The target is the molybdate/tungstate import ATP-binding protein WtpC from Methanocorpusculaceae.

Target sequence: MSEAKPAVELTNISRIYGEKYALNDVSFSVQKGEIVAVIGPSGAGKSTLMRICDMLEEPSSGDLTLFQISVEKKTKKSLRERVGILFQKTVLFDRSVSDNVALGLQYRGYKREEIQRLTTECLKKLGMETYADRNARTLSGGEGQRIAFARVLLTGPELLLLDEPTANLDPLATRMIEEMIRTENAEHNTTIILNTHDQNQGMRLANRIIVLMDGKIMQMGTPDEVFYHPAAEEVAAFVGFQNLISGTVTKIQNGVAEMTTAAGVFLVQADDVHVGDAGTLALRGEEILVHNADTPREKNAENRVCGAILSSQKIGPVMELVVDCNIPITVVVPARHRFAELFVPGTPVCLSWLTAAAHLIPKTE

Starting binder sequence: MIIITDKQMDKYFKKAKKIIKEAVKDGKLSKSSINDKIFKYDVQQFIIRVFQADFPEYDKELKEFVKEVVEKKK

In silico complex, binder last:
Amino acid sequence: MSEAKPAVELTNISRIYGEKYALNDVSFSVQKGEIVAVIGPSGAGKSTLMRICDMLEEPSSGDLTLFQISVEKKTKKSLRERVGILFQKTVLFDRSVSDNVALGLQYRGYKREEIQRLTTECLKKLGMETYADRNARTLSGGEGQRIAFARVLLTGPELLLLDEPTANLDPLATRMIEEMIRTENAEHNTTIILNTHDQNQGMRLANRIIVLMDGKIMQMGTPDEVFYHPAAEEVAAFVGFQNLISGTVTKIQNGVAEMTTAAGVFLVQADDVHVGDAGTLALRGEEILVHNADTPREKNAENRVCGAILSSQKIGPVMELVVDCNIPITVVVPARHRFAELFVPGTPVCLSWLTAAAHLIPKTE
Amino acid sequence: MIIITDKQMDKYFKKAKKIIKEAVKDGKLSKSSINDKIFKYDVQQFIIRVFQADFPEYDKELKEFVKEVVEKKK
């Protein structure tokens, strides 16, 4: 396989404001045509990362290379012409929709008639051809963001930077922006870096996920690797593993580990672990089945533990239960669960889950 | 959503032009090397980024950006 030539490379990038690192020794690359999603909690450094990749802000240390060209004072102008960026906050001019979209074409040297034709085609493709003469101030947030995105796309970027592009948009507007992202990547092989706090959006769009926390890369991998095989407890907690259960590997057989925990012995898929290793069993509450305590154990039930409900709370379409199994275990069930009204504090229940539902995070030394 | 008026853009253009005038006065730049049409476009793109990024102190960055645009015109 020939050596790939990345479209984006960060090498030991740090950004310091006073004494605080907004980014701390960040290194990664993005291949041409790849969609990479950057996820992480508020304050992780995601927007600082985008401003640096857009050359709006300089790093305190480290190197940025775009299209295999080092970003330096003398190269920034030409590199900016090849990069498009869209942030969460929509910015439009007090002009018509078509005038706003046409700004993407002015730099490309088209004649006036060609600009009008391409702008009209763009609006038709968006289903917004009837909006052409409306003043941009009259647009909804979702409509405005689509117009701002179209303006960026018409510049013909080789790298597209999207910082929370659908934040505060309704579900329909979000789907429309996501389709614009997919279409741009598929039709033009455009390289895309997407910041989002919507983790499902990262799973829907990205080839790879970068988890950024406190200015550092915590994990980089495919969506499946990050969301089902988190490398650290912090990543597991962030991507929605409610249950992080400490234990020790006490037996391994056929790729399955037995972990001894305060709640009992549980089976988990084992990779790169040994008997005696300390670790954390990571388990999503959605993967746990809850049973009435009188329900017989099913044949071939892999993991089971019983306890009493400590609390229950409806949260929209789901009900979250905390069950005392010598340690608290969180279970997530549909809010319309057949027996939901019976799941009240003090009720004895049993929990079960498959071996494959749990993930073992080894304690590193 | 932020709407930028033509009056606001004129303010930013005047600020950017003031930076150029200082560079010409200092002998760092020839006045004839500036294409007004391309310069207006570059300033617009910069200001869009500033507002989109919610970047509250952009005077230094504007100054460096204007210098970069003008110096590379050669």

All structures and mutation effects described here come from computational prediction, not measurement.

Carrying p.Ile4Glu, p.Ile38Thr and p.Tyr41Glu, the binder is predicted to interact far more weakly than the starting design. No reliable pose emerges. Originally, binder Ile4 lies against target Val91 and Phe93, and binder Tyr41 against target Tyr107, which Ile38 only grazes. Charges probably suit these hydrophobic contacts poorly.

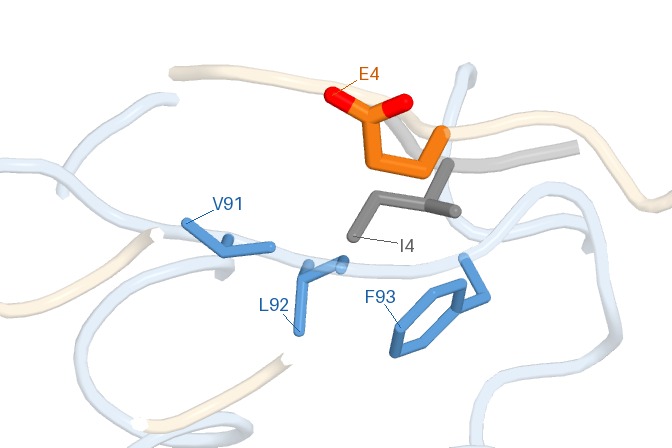
Binder mutation p.Ile4Glu beside target Val91, Leu92 and Phe93, with the old side chain gray, the new one orange and target residues blue. Each close-up shows one of several predicted models, with close polar atoms joined by dashes; a bond that most other predictions lack is treated as absent in the text.

In the presence of p.Ile3Phe, p.Thr5Lys and p.Arg49His, predicted binding is diminished. The pose is again uncertain. The original Arg49 forms a salt bridge with target Asp54 and hydrogen-bonds to the target's Val83 backbone, a role that shorter, mostly neutral histidine is unlikely to fill.

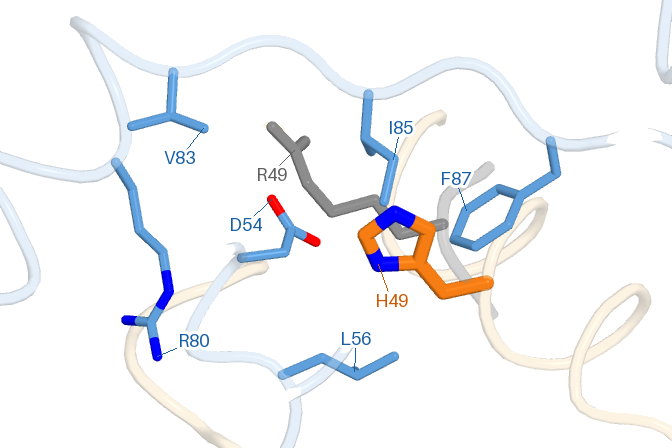
Binder mutation p.Arg49His near target Asp54, Leu56, Val83 and Ile85.

Once p.Ile3Phe and p.Phe51Leu are made, the binder is expected to grip more tightly than the starting design. Phe3 keeps isoleucine's contacts with target Leu92, Ala136 and Arg137, though not Asp94, and Leu51 still meets target Val91. Binder Met1 now reaches target Gly141. The ring may fill its site better, but the credit cannot be divided. Both mutations are kept.

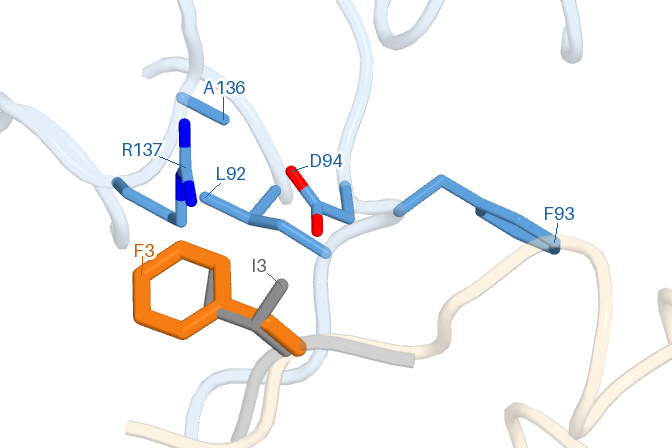
Binder mutation p.Ile3Phe beside target Leu92, Ala136 and Arg137.

With p.Ile2Val, p.Phe3Leu and p.Gln52Phe, the modelled interaction is far weaker than that of the best design so far. Leu3 retains phenylalanine's partners, but Val2 loses its packing against target Lys89 and Val91, and Phe52 leaves target Phe87. Binder Ile48 and Leu51 also lose target Val91, suggesting a loosened hydrophobic core.

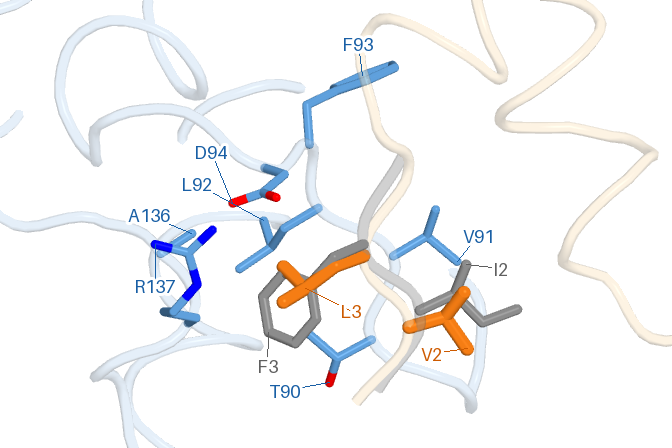
Binder mutations p.Phe3Leu and p.Ile2Val near target Val91, Leu92, Ala136 and Arg137.

In the presence of p.Ile38Glu, p.Lys40Arg and p.Phe55Ile, computed binding is enhanced. Glu38 gains contact with target Tyr107, Ile55 replaces phenylalanine against target Leu56, and Arg40 has no stable partner. Binder Glu68 also gains a salt bridge to target Lys76, while nearing the like-charged target Glu58. No single cause is isolated, and all three mutations carry forward.

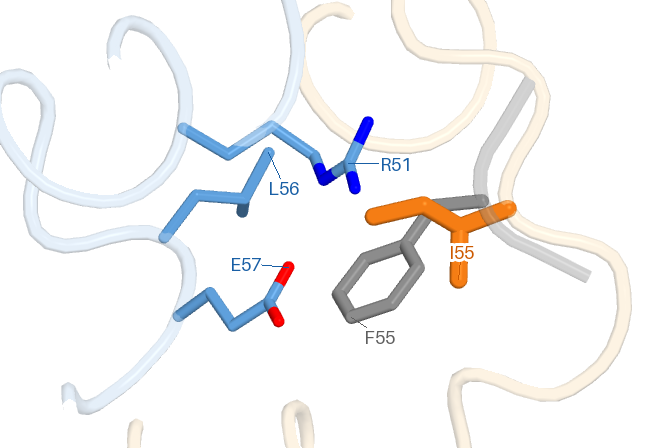
Binder mutation p.Phe55Ile beside target Arg51, Leu56 and Glu57.

Once p.Pro56Ser and p.Lys72Ala are made, the predicted grip is about as tight as that of the best design so far. Binder position 56 stays off the target, while Ala72 picks up a contact with target Lys77. This brings no evident net benefit, and the pair is not retained.

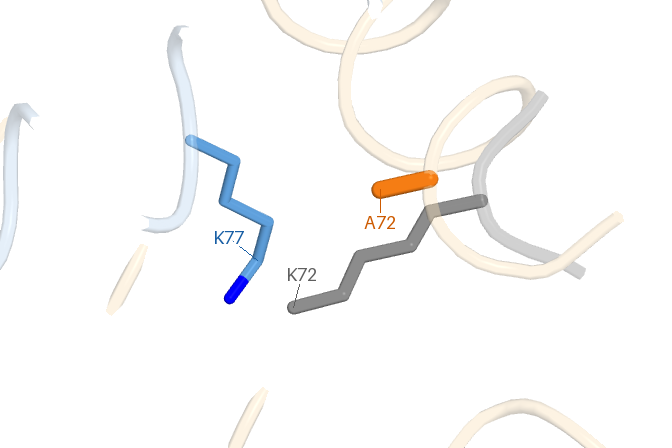
Binder mutation p.Lys72Ala beside target Lys77.

Carrying p.Ile4Met and p.Ala53Leu, the binder forms a much weaker predicted interaction. Met4 keeps its backbone hydrogen bonds to target Leu92 and Asp94 but loses target Val91, which branched isoleucine may fit better. Leu53 adds target Arg51 and Leu56 to alanine's contact with Phe87, yet binder Arg49 loses target Leu56, possibly through crowding.

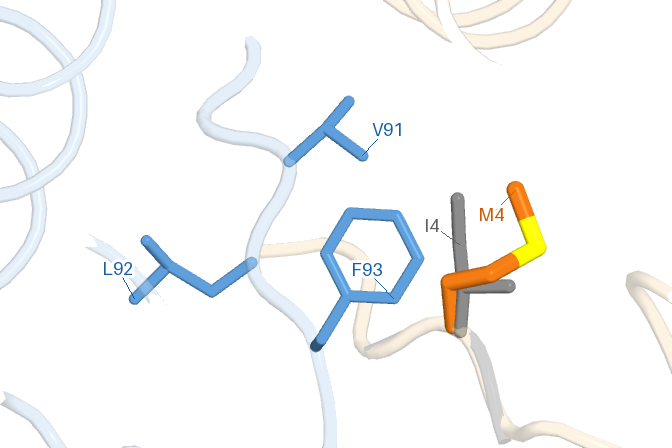
Binder mutation p.Ile4Met beside target Val91, Leu92 and Phe93.

In the presence of p.Gln44Phe, p.Arg49Lys and p.Gln52Glu, modelled binding falls sharply. Phe44 newly reaches target Leu103, Lys49 preserves the salt bridge to target Asp54, and Glu52 gains one to target Arg151. However, the hydrogen bonds from binder Arg49 and Gln52 to the backbones of target Val83 and Phe87 disappear. They may matter more than the added contacts.

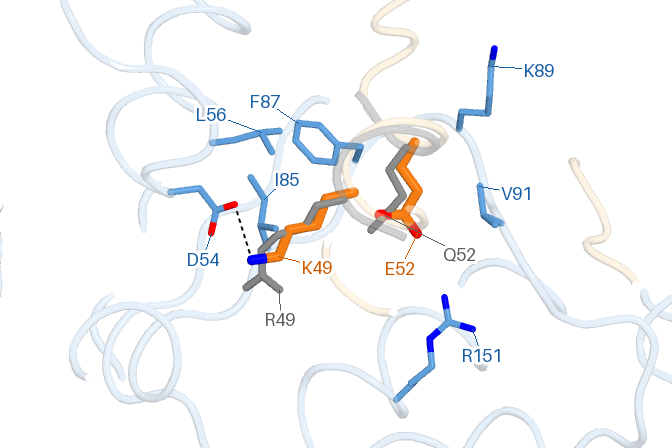
Binder mutations p.Arg49Lys and p.Gln52Glu near target Asp54, Ile85, Phe87 and Arg151.

Once p.Gln52Leu, p.Glu68Asp and p.Lys72Val are made, the binder is expected to hold on far more loosely. Asp68 maintains the salt bridges to target Lys76 and Arg80, and Val72 makes no lasting contact. Leu52 still touches target Phe87 and Val91 but cannot supply glutamine's hydrogen bond, a plausible cost.

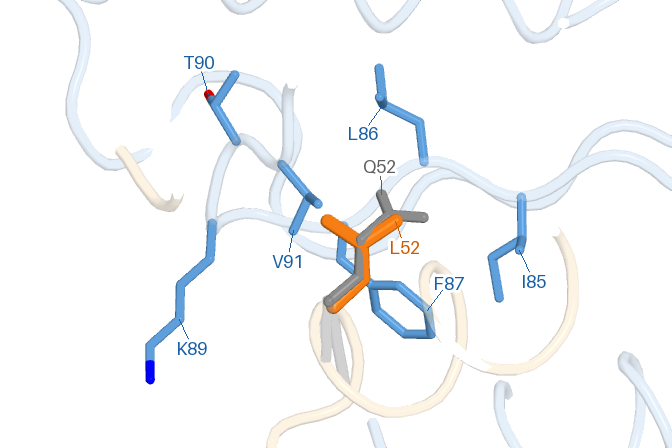
Binder mutation p.Gln52Leu beside target Phe87 and Val91.

With p.Phe3Gln and p.Glu68Tyr, the computed interaction is far weaker than that of the best design so far. Gln3 keeps target Arg137 but gives up Leu92 and Ala136. Tyr68 trades the salt bridges to target Lys76 and Arg80 for contact with Lys73. Lost hydrophobic packing and lost charge pairing could each contribute.

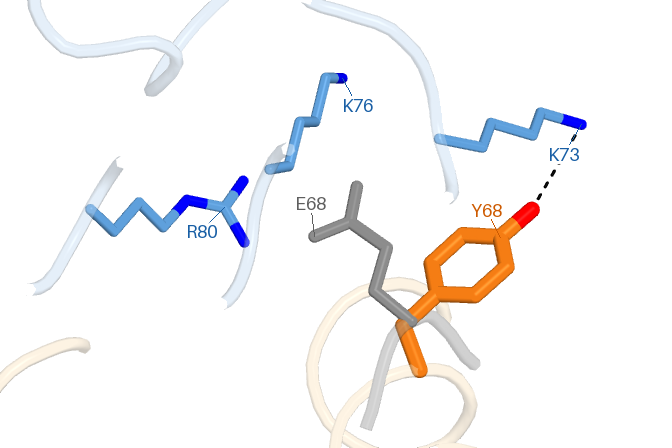
Binder mutation p.Glu68Tyr near target Lys73, Lys76 and Arg80.

In the presence of p.Ile48Asn, p.Glu61Pro and p.Val69Trp, predicted binding is greatly diminished. Polar Asn48 retains target Val91 but loses Phe93, while Trp69 meets target Lys77 as valine does. Pro61 makes no steady contact, although proline may disturb the binder's third helix.

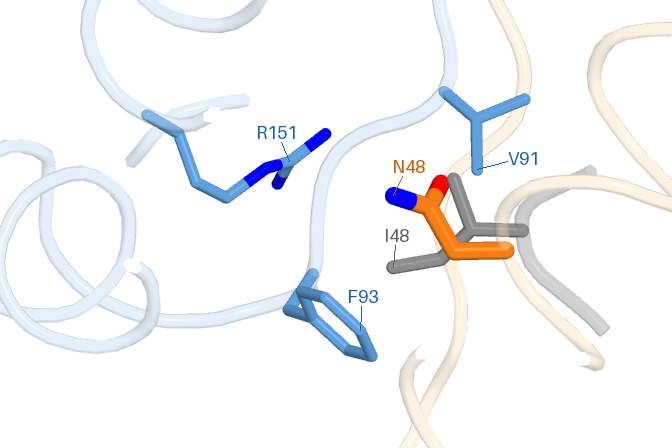
Binder mutation p.Ile48Asn near target Val91, Phe93 and Arg151.

Once p.Ile48Phe and p.Glu68Asp are made, the modelled grip loosens. Phe48 extends from target Val91 and Phe93 to Leu103 and Arg151, and Asp68 keeps its salt bridges to target Lys76 and Arg80. The contacts do not explain the decline.

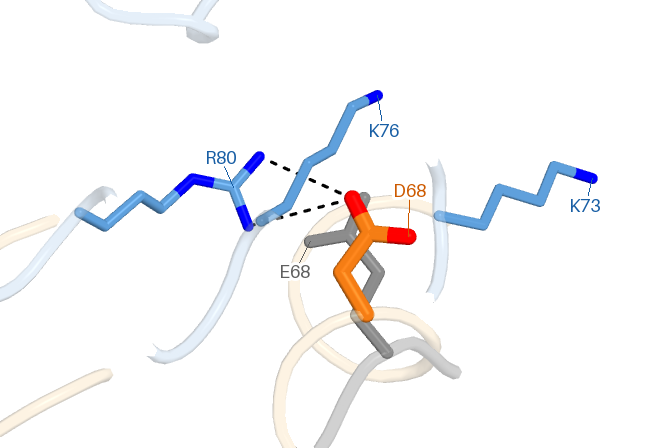
Binder mutation p.Glu68Asp near target Lys73, Lys76 and Arg80.

Carrying p.Tyr58Ile and p.Lys72Ala, the binder forms a stronger predicted interaction than the best design so far. Ala72 touches target Lys77, and binder Phe46 and Arg49 gain contacts with target Arg80, the latter through a backbone hydrogen bond. Since p.Lys72Ala gives no gain alongside p.Pro56Ser, Ile58 may be helping indirectly, despite lacking a steady target contact. Both mutations are kept.

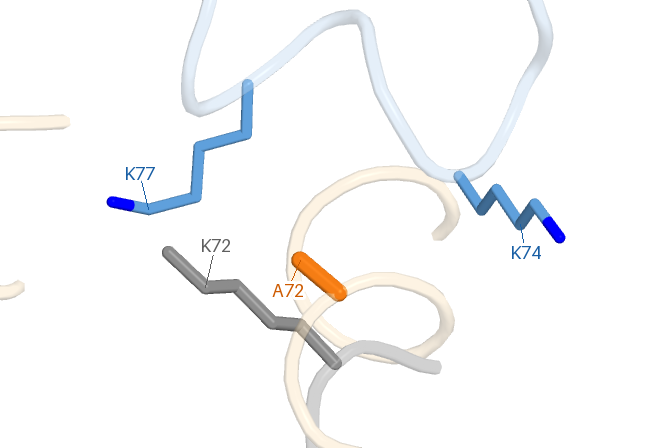
Binder mutation p.Lys72Ala near target Lys74 and Lys77.

In the presence of p.Phe3Lys and p.Arg49Lys, computed binding is reduced. Lys3 loses target Leu92 and Ala136 and sits against the similarly charged Arg137. Lys49 still pairs with target Asp54 but loses Leu56 and the hydrogen bonds to the Arg80 and Val83 backbones. Positive charge alone seems insufficient at binder position 49.

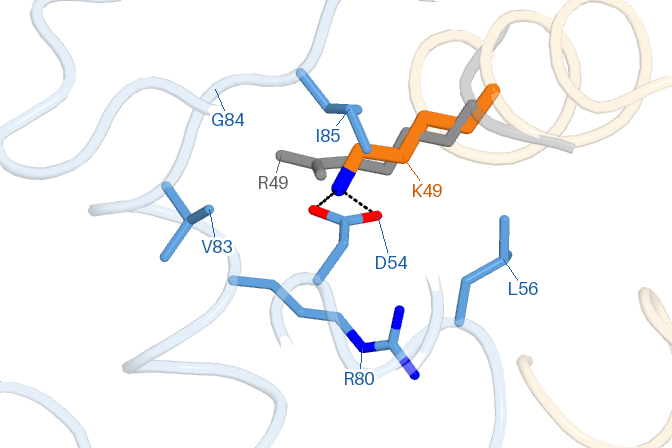
Binder mutation p.Arg49Lys near target Asp54, Leu56, Arg80 and Val83.

Once p.Met1Tyr and p.Arg49Ser are made, the binder is predicted to grip more loosely. Tyr1 adds hydrogen bonds to the backbones of target Ser140, Gly141 and Gly144. Ser49 still touches target Leu56 and Ile85 but lacks arginine's salt bridge and hydrogen bonds, a loss that may mask any benefit from tyrosine.

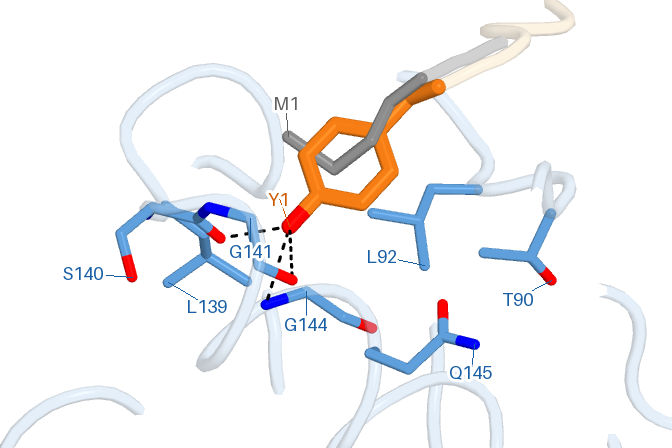
Binder mutation p.Met1Tyr beside target Thr90, Ser140, Gly141 and Gly144.

With p.Gln52Phe and p.Ile55Tyr, the modelled interaction is weaker than that of the best design so far. Tyr55 retains target Arg51 and Leu56 and adds a hydrogen bond to Glu57. Phe52 gains target Lys89 but loses Ile85, Val91 and the hydrogen bond to Phe87, again suggesting that glutamine fits better. Neither mutation is kept.

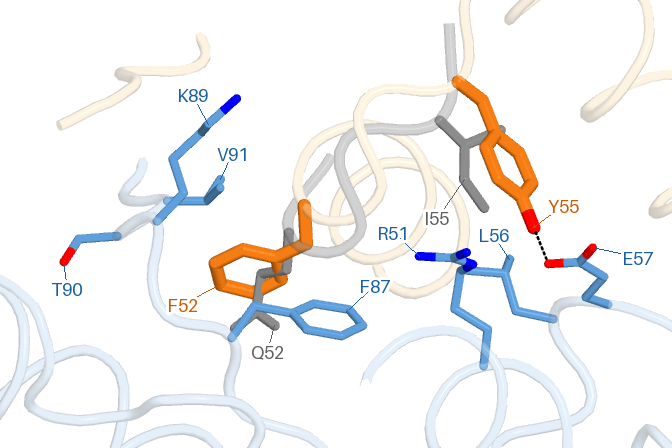
Binder mutations p.Gln52Phe and p.Ile55Tyr near target Leu56, Glu57, Phe87 and Lys89.

The best design overall combines p.Ile3Phe, p.Ile38Glu, p.Lys40Arg, p.Phe51Leu, p.Phe55Ile, p.Tyr58Ile and p.Lys72Ala. It has a confidently modelled interface and is predicted to bind far better than the starting design.

Final binder sequence: MIFITDKQMDKYFKKAKKIIKEAVKDGKLSKSSINDKEFRYDVQQFIIRVLQADIPEIDKELKEFVKEVVEAKK

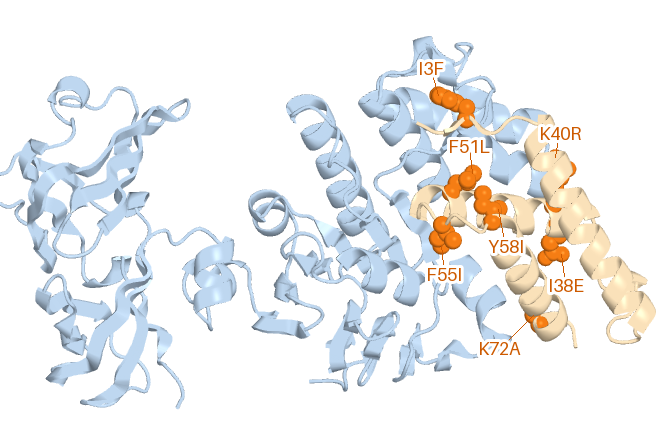
The final complex, with the target pale blue, the binder pale orange and side chains that differ from the start shown as orange spheres.

The predictions favor a binder whose first strand pairs with the backbone of target Thr90, Leu92 and Asp94. They favor isoleucine at binder positions 2, 4 and 48 and leucine at 51, around target Val91 and Phe93, with binder Phe3 against target Leu92, Ala136 and Arg137.

Polar anchors complete the preferred interface. Binder Arg49 engages target Asp54 and the backbones of Arg80 and Val83, binder Gln52 bonds to the target's Phe87 backbone, and binder Glu68 pairs with target Lys76 and Arg80. Every mutant replacing one of these anchors fares worse in the predictions, though always alongside other mutations.

The predictions argue against polar or charged side chains at binder positions 3, 4 and 48, against proline within the third helix, and against trading backbone-directed hydrogen bonds for extra bulk or charge.